# Shaping a nanobody against a hemerythrin-like protein

Let's begin with the surface our binder covered: a patch of helices and neighbouring loops on a hemerythrin-like domain-containing protein from Clostridia. All the structures and binding effects you'll meet were computed, not measured.

Here was the target: MRAEFDETLVTGNEMIDGQHKELIDKINKLLDSCEVGNDKLTAIKTLDYLADYTDFHFGEEEKLQESISYPGIEQHKKEHEKLRRVVEELHEMLEEQEGPTEAFVAQVQENVINWLYNHIKGFDRSVAEYKNMRGNSEIL

And here was the starting binder, a nanobody: QLQLVESGGGLVQAGGSMRLSCAASGSIDYAVLGWHRQAPGKQRELVAAISPFGSAYDDSVKGRFTISRDNTKNTVYLQMNSLKVEDTAVYYCARVLSTSKGRGYWGQGTQVTVSS

Modelled complex:
């Protein structure tokens, strides 16, 4: 299964939507590295790119939330920490195994892709909605 | 299409309490919803908002009003305590979407009248 950016993931914030598209691209590149018979080093490098971009993206979201005084930012940060832990577990799997396995691929699909879809639809969209509600009460 | 229906408004004496309800026709699990009010001759103003993670209030109602949600009933509430004559307004429940070119979903409004 590959991730897709479709209409259901659009938040309406151009920066956040662009970053979500890039995050999806990096997830799919990680999955590509598992299917084409690439070696362990390619999967590790691709996972590192995903991890670095995830950190960057969460930082940008948290800055946005602070700038608008989004209610519940601390709980949102806890949701971000859940994914950081999943990425750490994925690193441990690659380190302990002789490359990406079916179990590794399944964990990416279940615990990264599904987390991302739920996070975007449920939480990141809500940040954009609050920004609009607070900053643009004229649009009714 | 999301529909929002307010209820619970009416006449109350200053110092009294009242609870407004906003029933949504669909899931609000991830929604940001707000209570707005419009007093005669004034602009509509955001009074309280609730996100999946927490709540925010206008300074004029902080400590007196509480917004809450029951996701199993797709309902948002506004508990109004220590009401003042200045709280007299039509109260609207709303969800303002960023993805529909700023279009929002608004209820019909419910009148709250606080008498001295």

I'll number each chain sequentially, without an antibody scheme, and call the binding loops CDR1, CDR2 and CDR3. In each round, a script mutated the best design so far, which I'll call the template.

## Round 1: G34E

Following G34E, predicted binding to the target was reduced. The mutation put a charged side chain where CDR1 had none. Neither design could be placed reliably on the target, so contacts couldn't explain the loss, and G34 stayed.

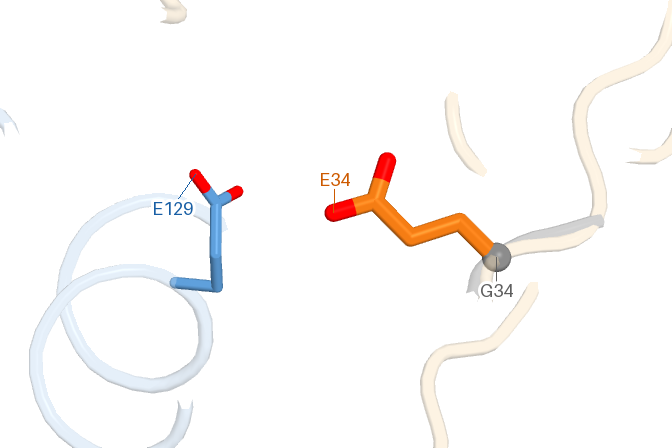
G34E near target E129, with the old binder laid onto the new pose; old side chains are gray, new ones orange and target residues blue. The close-ups each come from a single predicted structure, whose polar contacts are dashed; the text goes by what most predictions agree on, which may be fewer bonds.

## Round 2: A49W

Against the template, A49W was predicted to make a poorer binder. Again, neither version had a dependable pose. Perhaps tryptophan was too bulky for this CDR2 position. Alanine was retained.

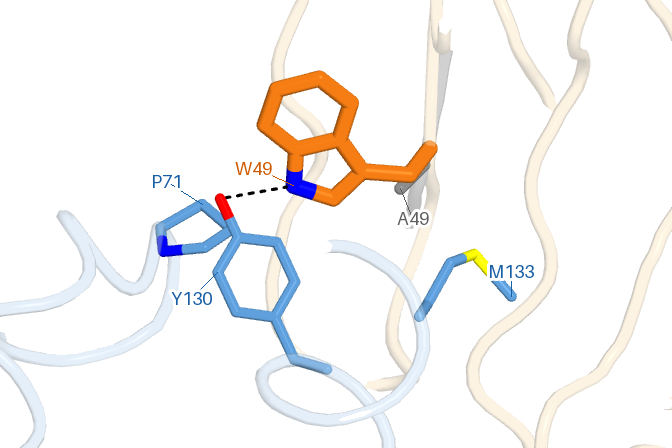
A49W with target P71, Y130 and M133.

## Round 3: F53Y, G54A and S98T

With F53Y and G54A in CDR2 and S98T in CDR3, computed binding came out weaker than for the template. Each added just a hydroxyl or methyl group. They arrived together, without a trustworthy pose, so I can't assign blame. All were dropped.

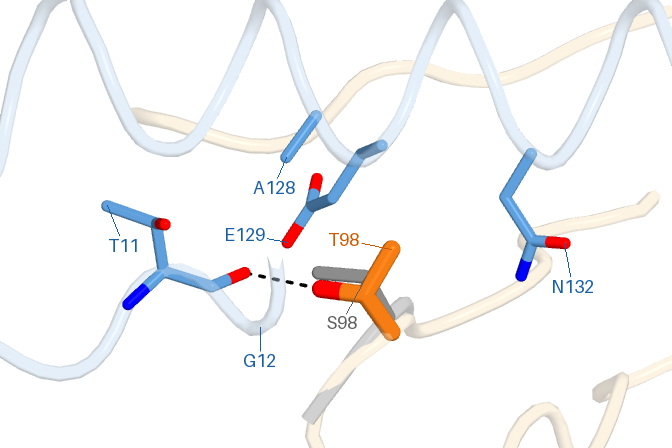
S98T with target T11, A128, E129 and N132.

## Round 4: F53S

Following F53S, predicted binding was essentially unaltered. Unlike the template, this variant had a well-defined pose. Its small CDR2 serine rested against target G72 and Q75 and hydrogen-bonded to the G72 backbone. Those contacts brought no clear advantage, and F53 remained.

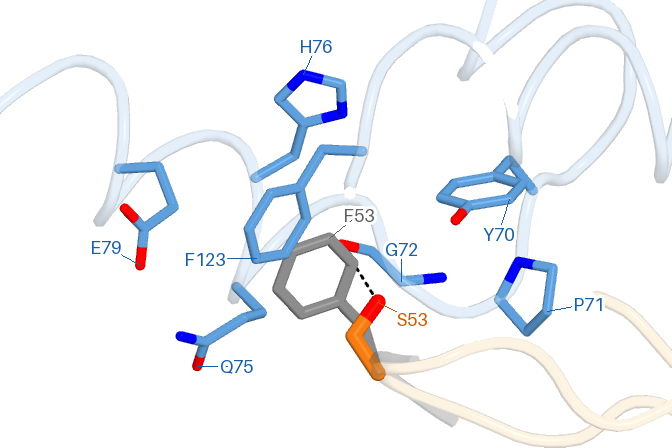
F53S with target Y70, G72, Q75 and F123.

## Round 5: A56D

Against the template, A56D was predicted to leave the nanobody a poorer binder. Aspartate is costly to pull away from water, which may have mattered here in CDR2, but both poses were too uncertain to tell. The mutation was discarded.

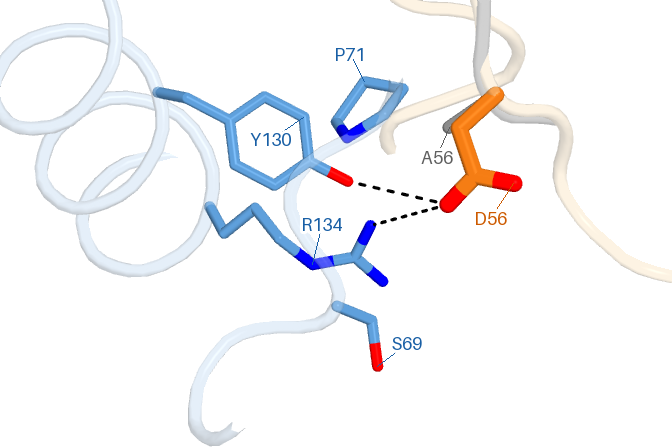
A56D with target P71, Y130 and R134.

## Round 6: Y30T

With Y30T, modelled binding came out about equal to the template's. CDR1 gave up an aromatic ring at no apparent cost, though neither design offered reliable contacts to inspect. Y30 stayed.

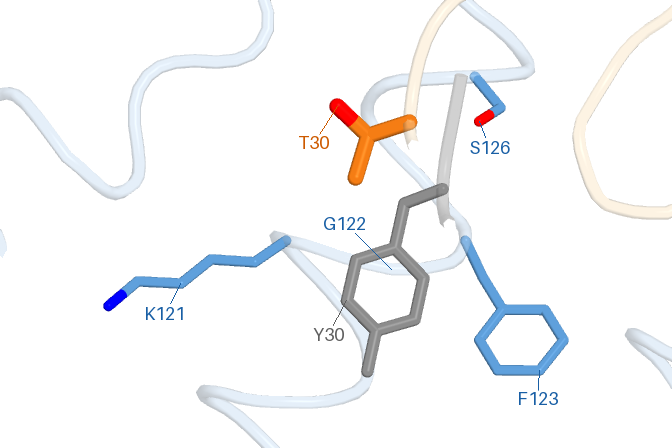
Y30T with target G122, F123 and S126.

## Round 7: S98Y

Following S98Y, computed binding was about the same. Where the template had no settled pose, this variant laid its CDR3 tyrosine against target T11, R125, A128 and E129. The tyrosine hydrogen-bonded to target R125, and its backbone to target N132. So a ring apparently fitted without helping, and it wasn't kept.

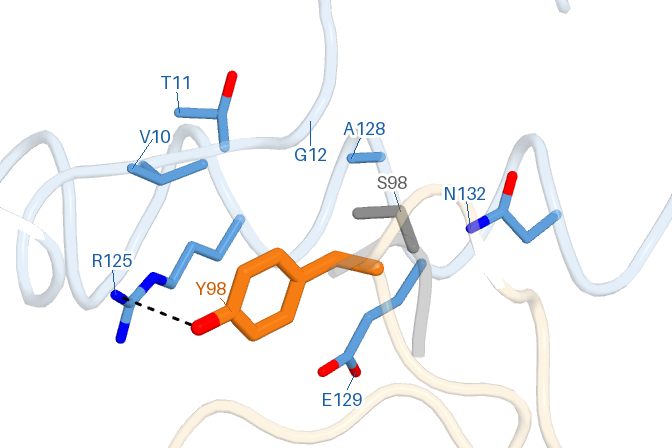
S98Y with target T11, R125, A128, E129 and N132.

## Round 8: A49L

Against the template, A49L was predicted to leave binding much as it was. No convincing pose emerged. This CDR2 position seemed to tolerate leucine better than the larger tryptophan, but alanine remained.

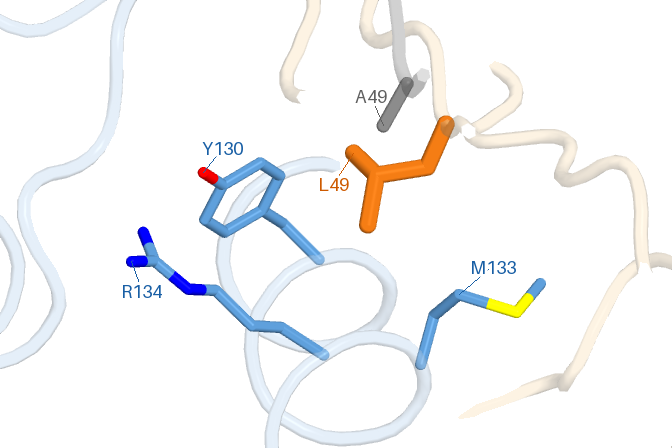
A49L with target Y130, M133 and R134.

## Round 9: S55Q

With S55Q, predicted binding came out level with the template's. The variant did gain a defined pose, but the longer CDR2 side chain only grazed target P71, presumably burying little surface. S55 was retained.

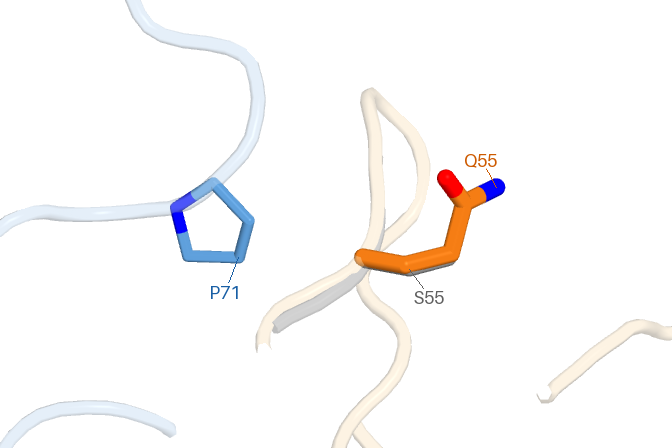
S55Q with target P71.

## Round 10: T99V

Following T99V, modelled binding was effectively unchanged. Valine kept threonine's branched shape in CDR3 while trading a hydroxyl for a methyl. The binder's placement stayed uncertain, and the mutation wasn't adopted.

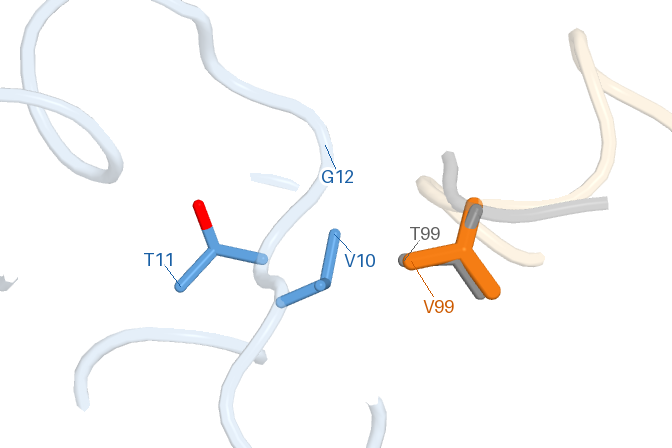
T99V with target V10, T11 and G12.

## Round 11: R95G

Against the template, R95G was predicted to give a weaker binder. It removed a positive charge and freed the backbone at the base of CDR3. With neither design reliably positioned, contacts offered no explanation. R95 stayed.

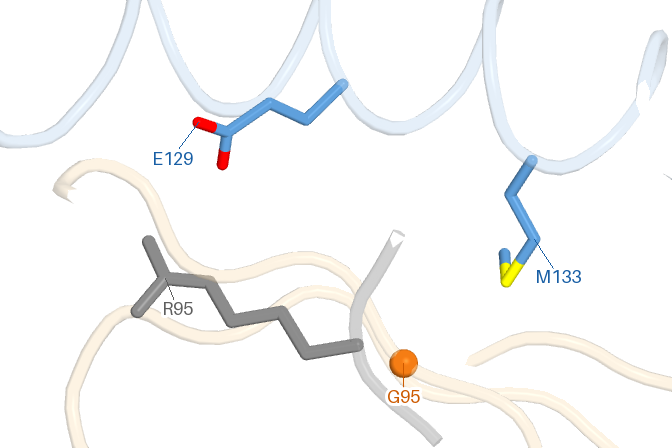
R95G with target E129 and M133.

## Round 12: R95N

With R95N, computed binding came out about equal to the template's, still without a dependable pose. Notice that asparagine also removed the charge. That suggested glycine's problem was flexibility, or having no side chain at all. The template was unchanged.

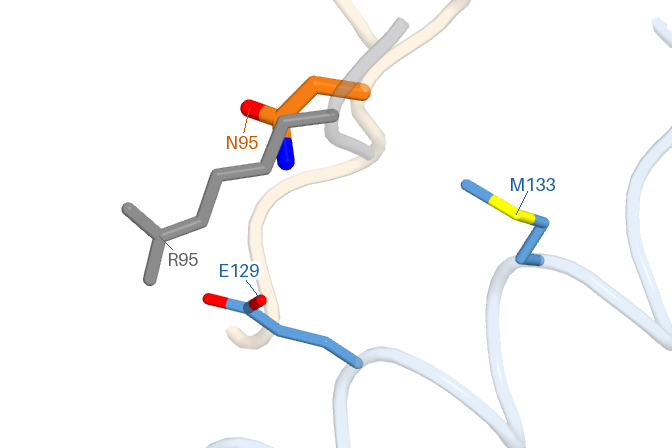
R95N with target E129 and M133.

## Round 13: S100P

Following S100P, predicted binding to the target was enhanced. The binder now had a well-defined pose, yet P100 made no persistent contact with the target. How might it have helped? Proline restricts the backbone, so it may have steadied CDR3 in a shape suited to this surface. This design became the template.

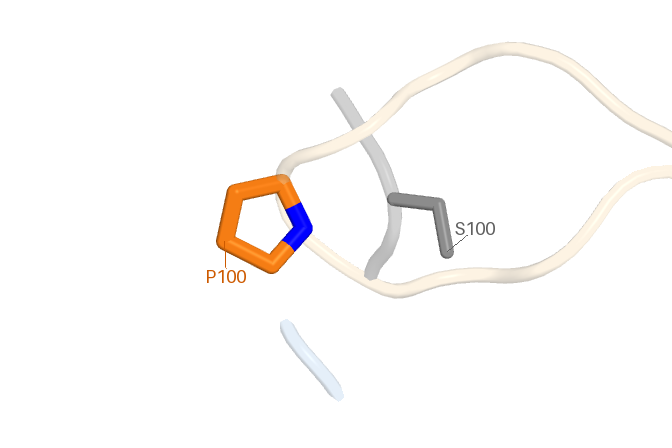
S100P, with the old binder laid onto the new pose and no target residue close enough to draw.

## Round 14: F53R

Against the new template, F53R was predicted to make a poorer binder. The CDR2 phenylalanine had nestled against target Y70, G72, Q75, E79 and F123; with arginine, the pose became uncertain. A long, charged side chain apparently suited this partly aromatic patch badly, despite the nearby glutamate. F53 was retained.

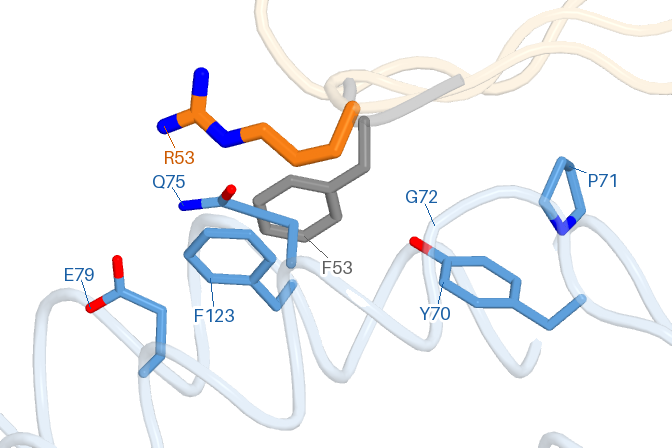
F53R with target Y70, G72, Q75, E79 and F123.

## Round 15: S51Q

With S51Q, modelled binding came out weaker than for the template. The CDR2 serine had sat against target Y70 and hydrogen-bonded to the backbone of target P71. With glutamine, there was no reliable pose. Although also polar, it was probably too long for that arrangement. S51 stayed.

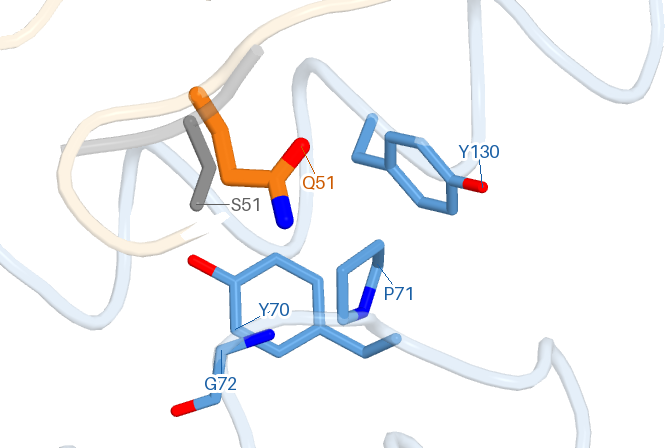
S51Q with target Y70, P71, G72 and Y130.

## Round 16: A56S, G102P and G104A

Following A56S, G102P and G104A, predicted binding was enhanced. In CDR2, A56 had leaned on target P71, and the new serine's hydroxyl hydrogen-bonded to target Y130. In CDR3, G102 had only brushed target N136, whereas proline packed against target N132 and I139. Position 104, previously without a lasting contact, now met I139 too, offering a methyl group to that hydrophobic side chain.

The effects spread. Binder V96 gained packing against target E129, and binder T99 against target T11. Meanwhile, the backbones of binder Y30 and V32 lost hydrogen bonds to target S126 and E129, respectively, and binder R95 lost its salt bridge to E129. The new contacts and a stiffer loop may have outweighed those losses, but no single mutation could be credited. All three entered the template.

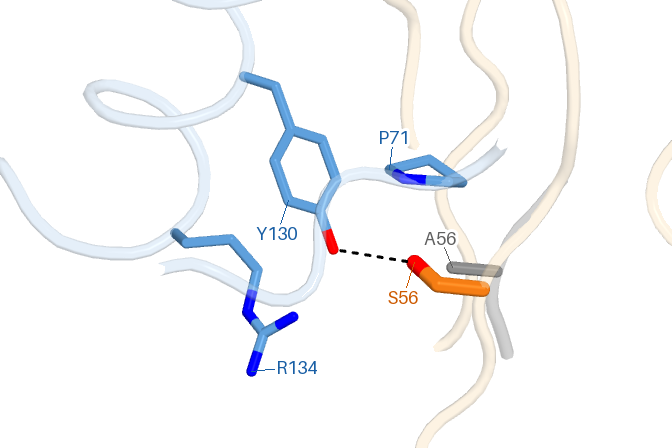
A56S with target P71, Y130 and R134.

## Round 17: K101R

Against the template, K101R was predicted to leave the binder no better or worse. Neither side chain held a contact with the target, and CDR3 kept its positive charge, which plausibly explained the result. Lysine remained.

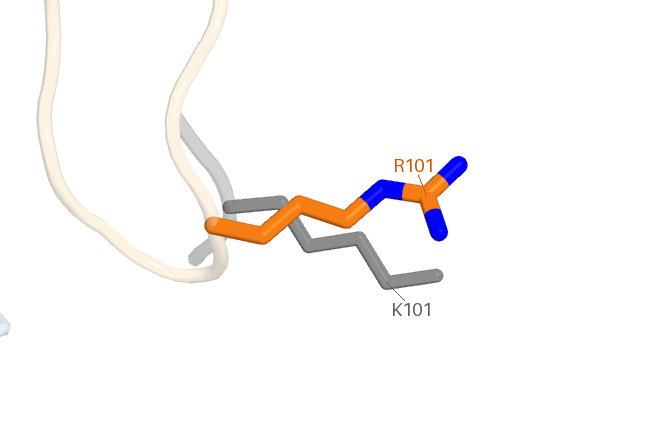
K101R, with no target residue close enough to draw.

## Round 18: F53G

With F53G, computed binding came out far stronger than for the template. Phenylalanine had packed against target G72, Q75, H76 and F123, while glycine merely skimmed target P71, G72 and Q75. Binder Y30 regained its backbone hydrogen bond to target S126, and binder S51 lost its bond to the target P71 backbone.

So local contacts hardly explained the gain. Small size alone seemed insufficient too, since serine had been neutral, albeit on an earlier template. My inference is that glycine let CDR2 turn more comfortably after P52, allowing the binder to settle. The mutation was kept.

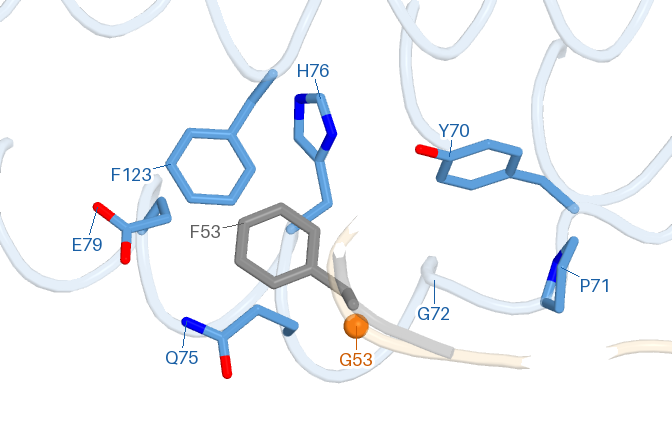
F53G with target P71, G72, Q75, H76 and F123.

## S100P, A56S, G102P, G104A and F53G together

These mutations made up the best design, which had a confidently modelled interface and was predicted to bind far better than the start.

Here was its sequence: QLQLVESGGGLVQAGGSMRLSCAASGSIDYAVLGWHRQAPGKQRELVAAISPGGSSYDDSVKGRFTISRDNTKNTVYLQMNSLKVEDTAVYYCARVLSTPKPRAYWGQGTQVTVSS

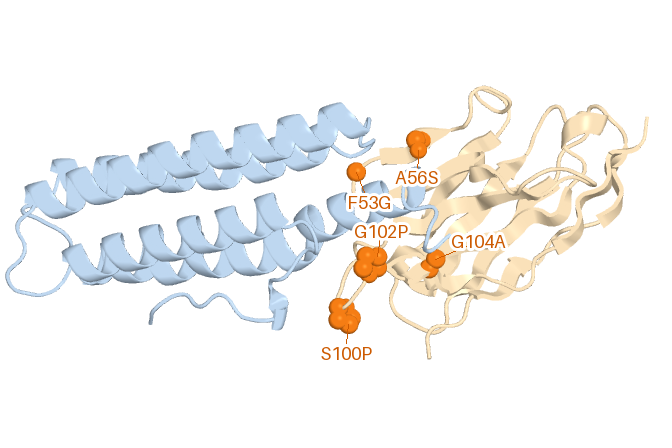
The whole final complex, with the target pale blue, the binder pale orange and side chains that differ from the start as orange spheres.

So what did this target want? In CDR1, the predictions favored Y30 against target G122 and F123, with a backbone hydrogen bond to S126. They placed hydrophobic V32 against target S126, E129, Y130 and M133. The framework contributed too, with binder H36 and L46 on target M133 and binder W106 on target L140.

In CDR2, they favored compact residues: A49 against target Y130, S51 against target Y70, P52 against target F123 and S126, and glycine at 53. Binder S56, though never tested alone, supplied a hydroxyl to target Y130 while resting on P71.

In CDR3, they favored proline at 100, apparently for loop shape, and modest side chains facing the target. Binder V96 met target E129 and M133, binder S98 hydrogen-bonded to the target T11 backbone, binder T99 met target V10 and T11, and binder P102 met target N132 and I139.

The predictions argued against glutamine at binder position 51 and arginine at 53. With less structural evidence, they also disfavored glutamate at 34, tryptophan at 49, aspartate at 56 and glycine at 95. Overall, they favored a compact, uncharged contact face on CDR2 and a CDR3 restrained by proline.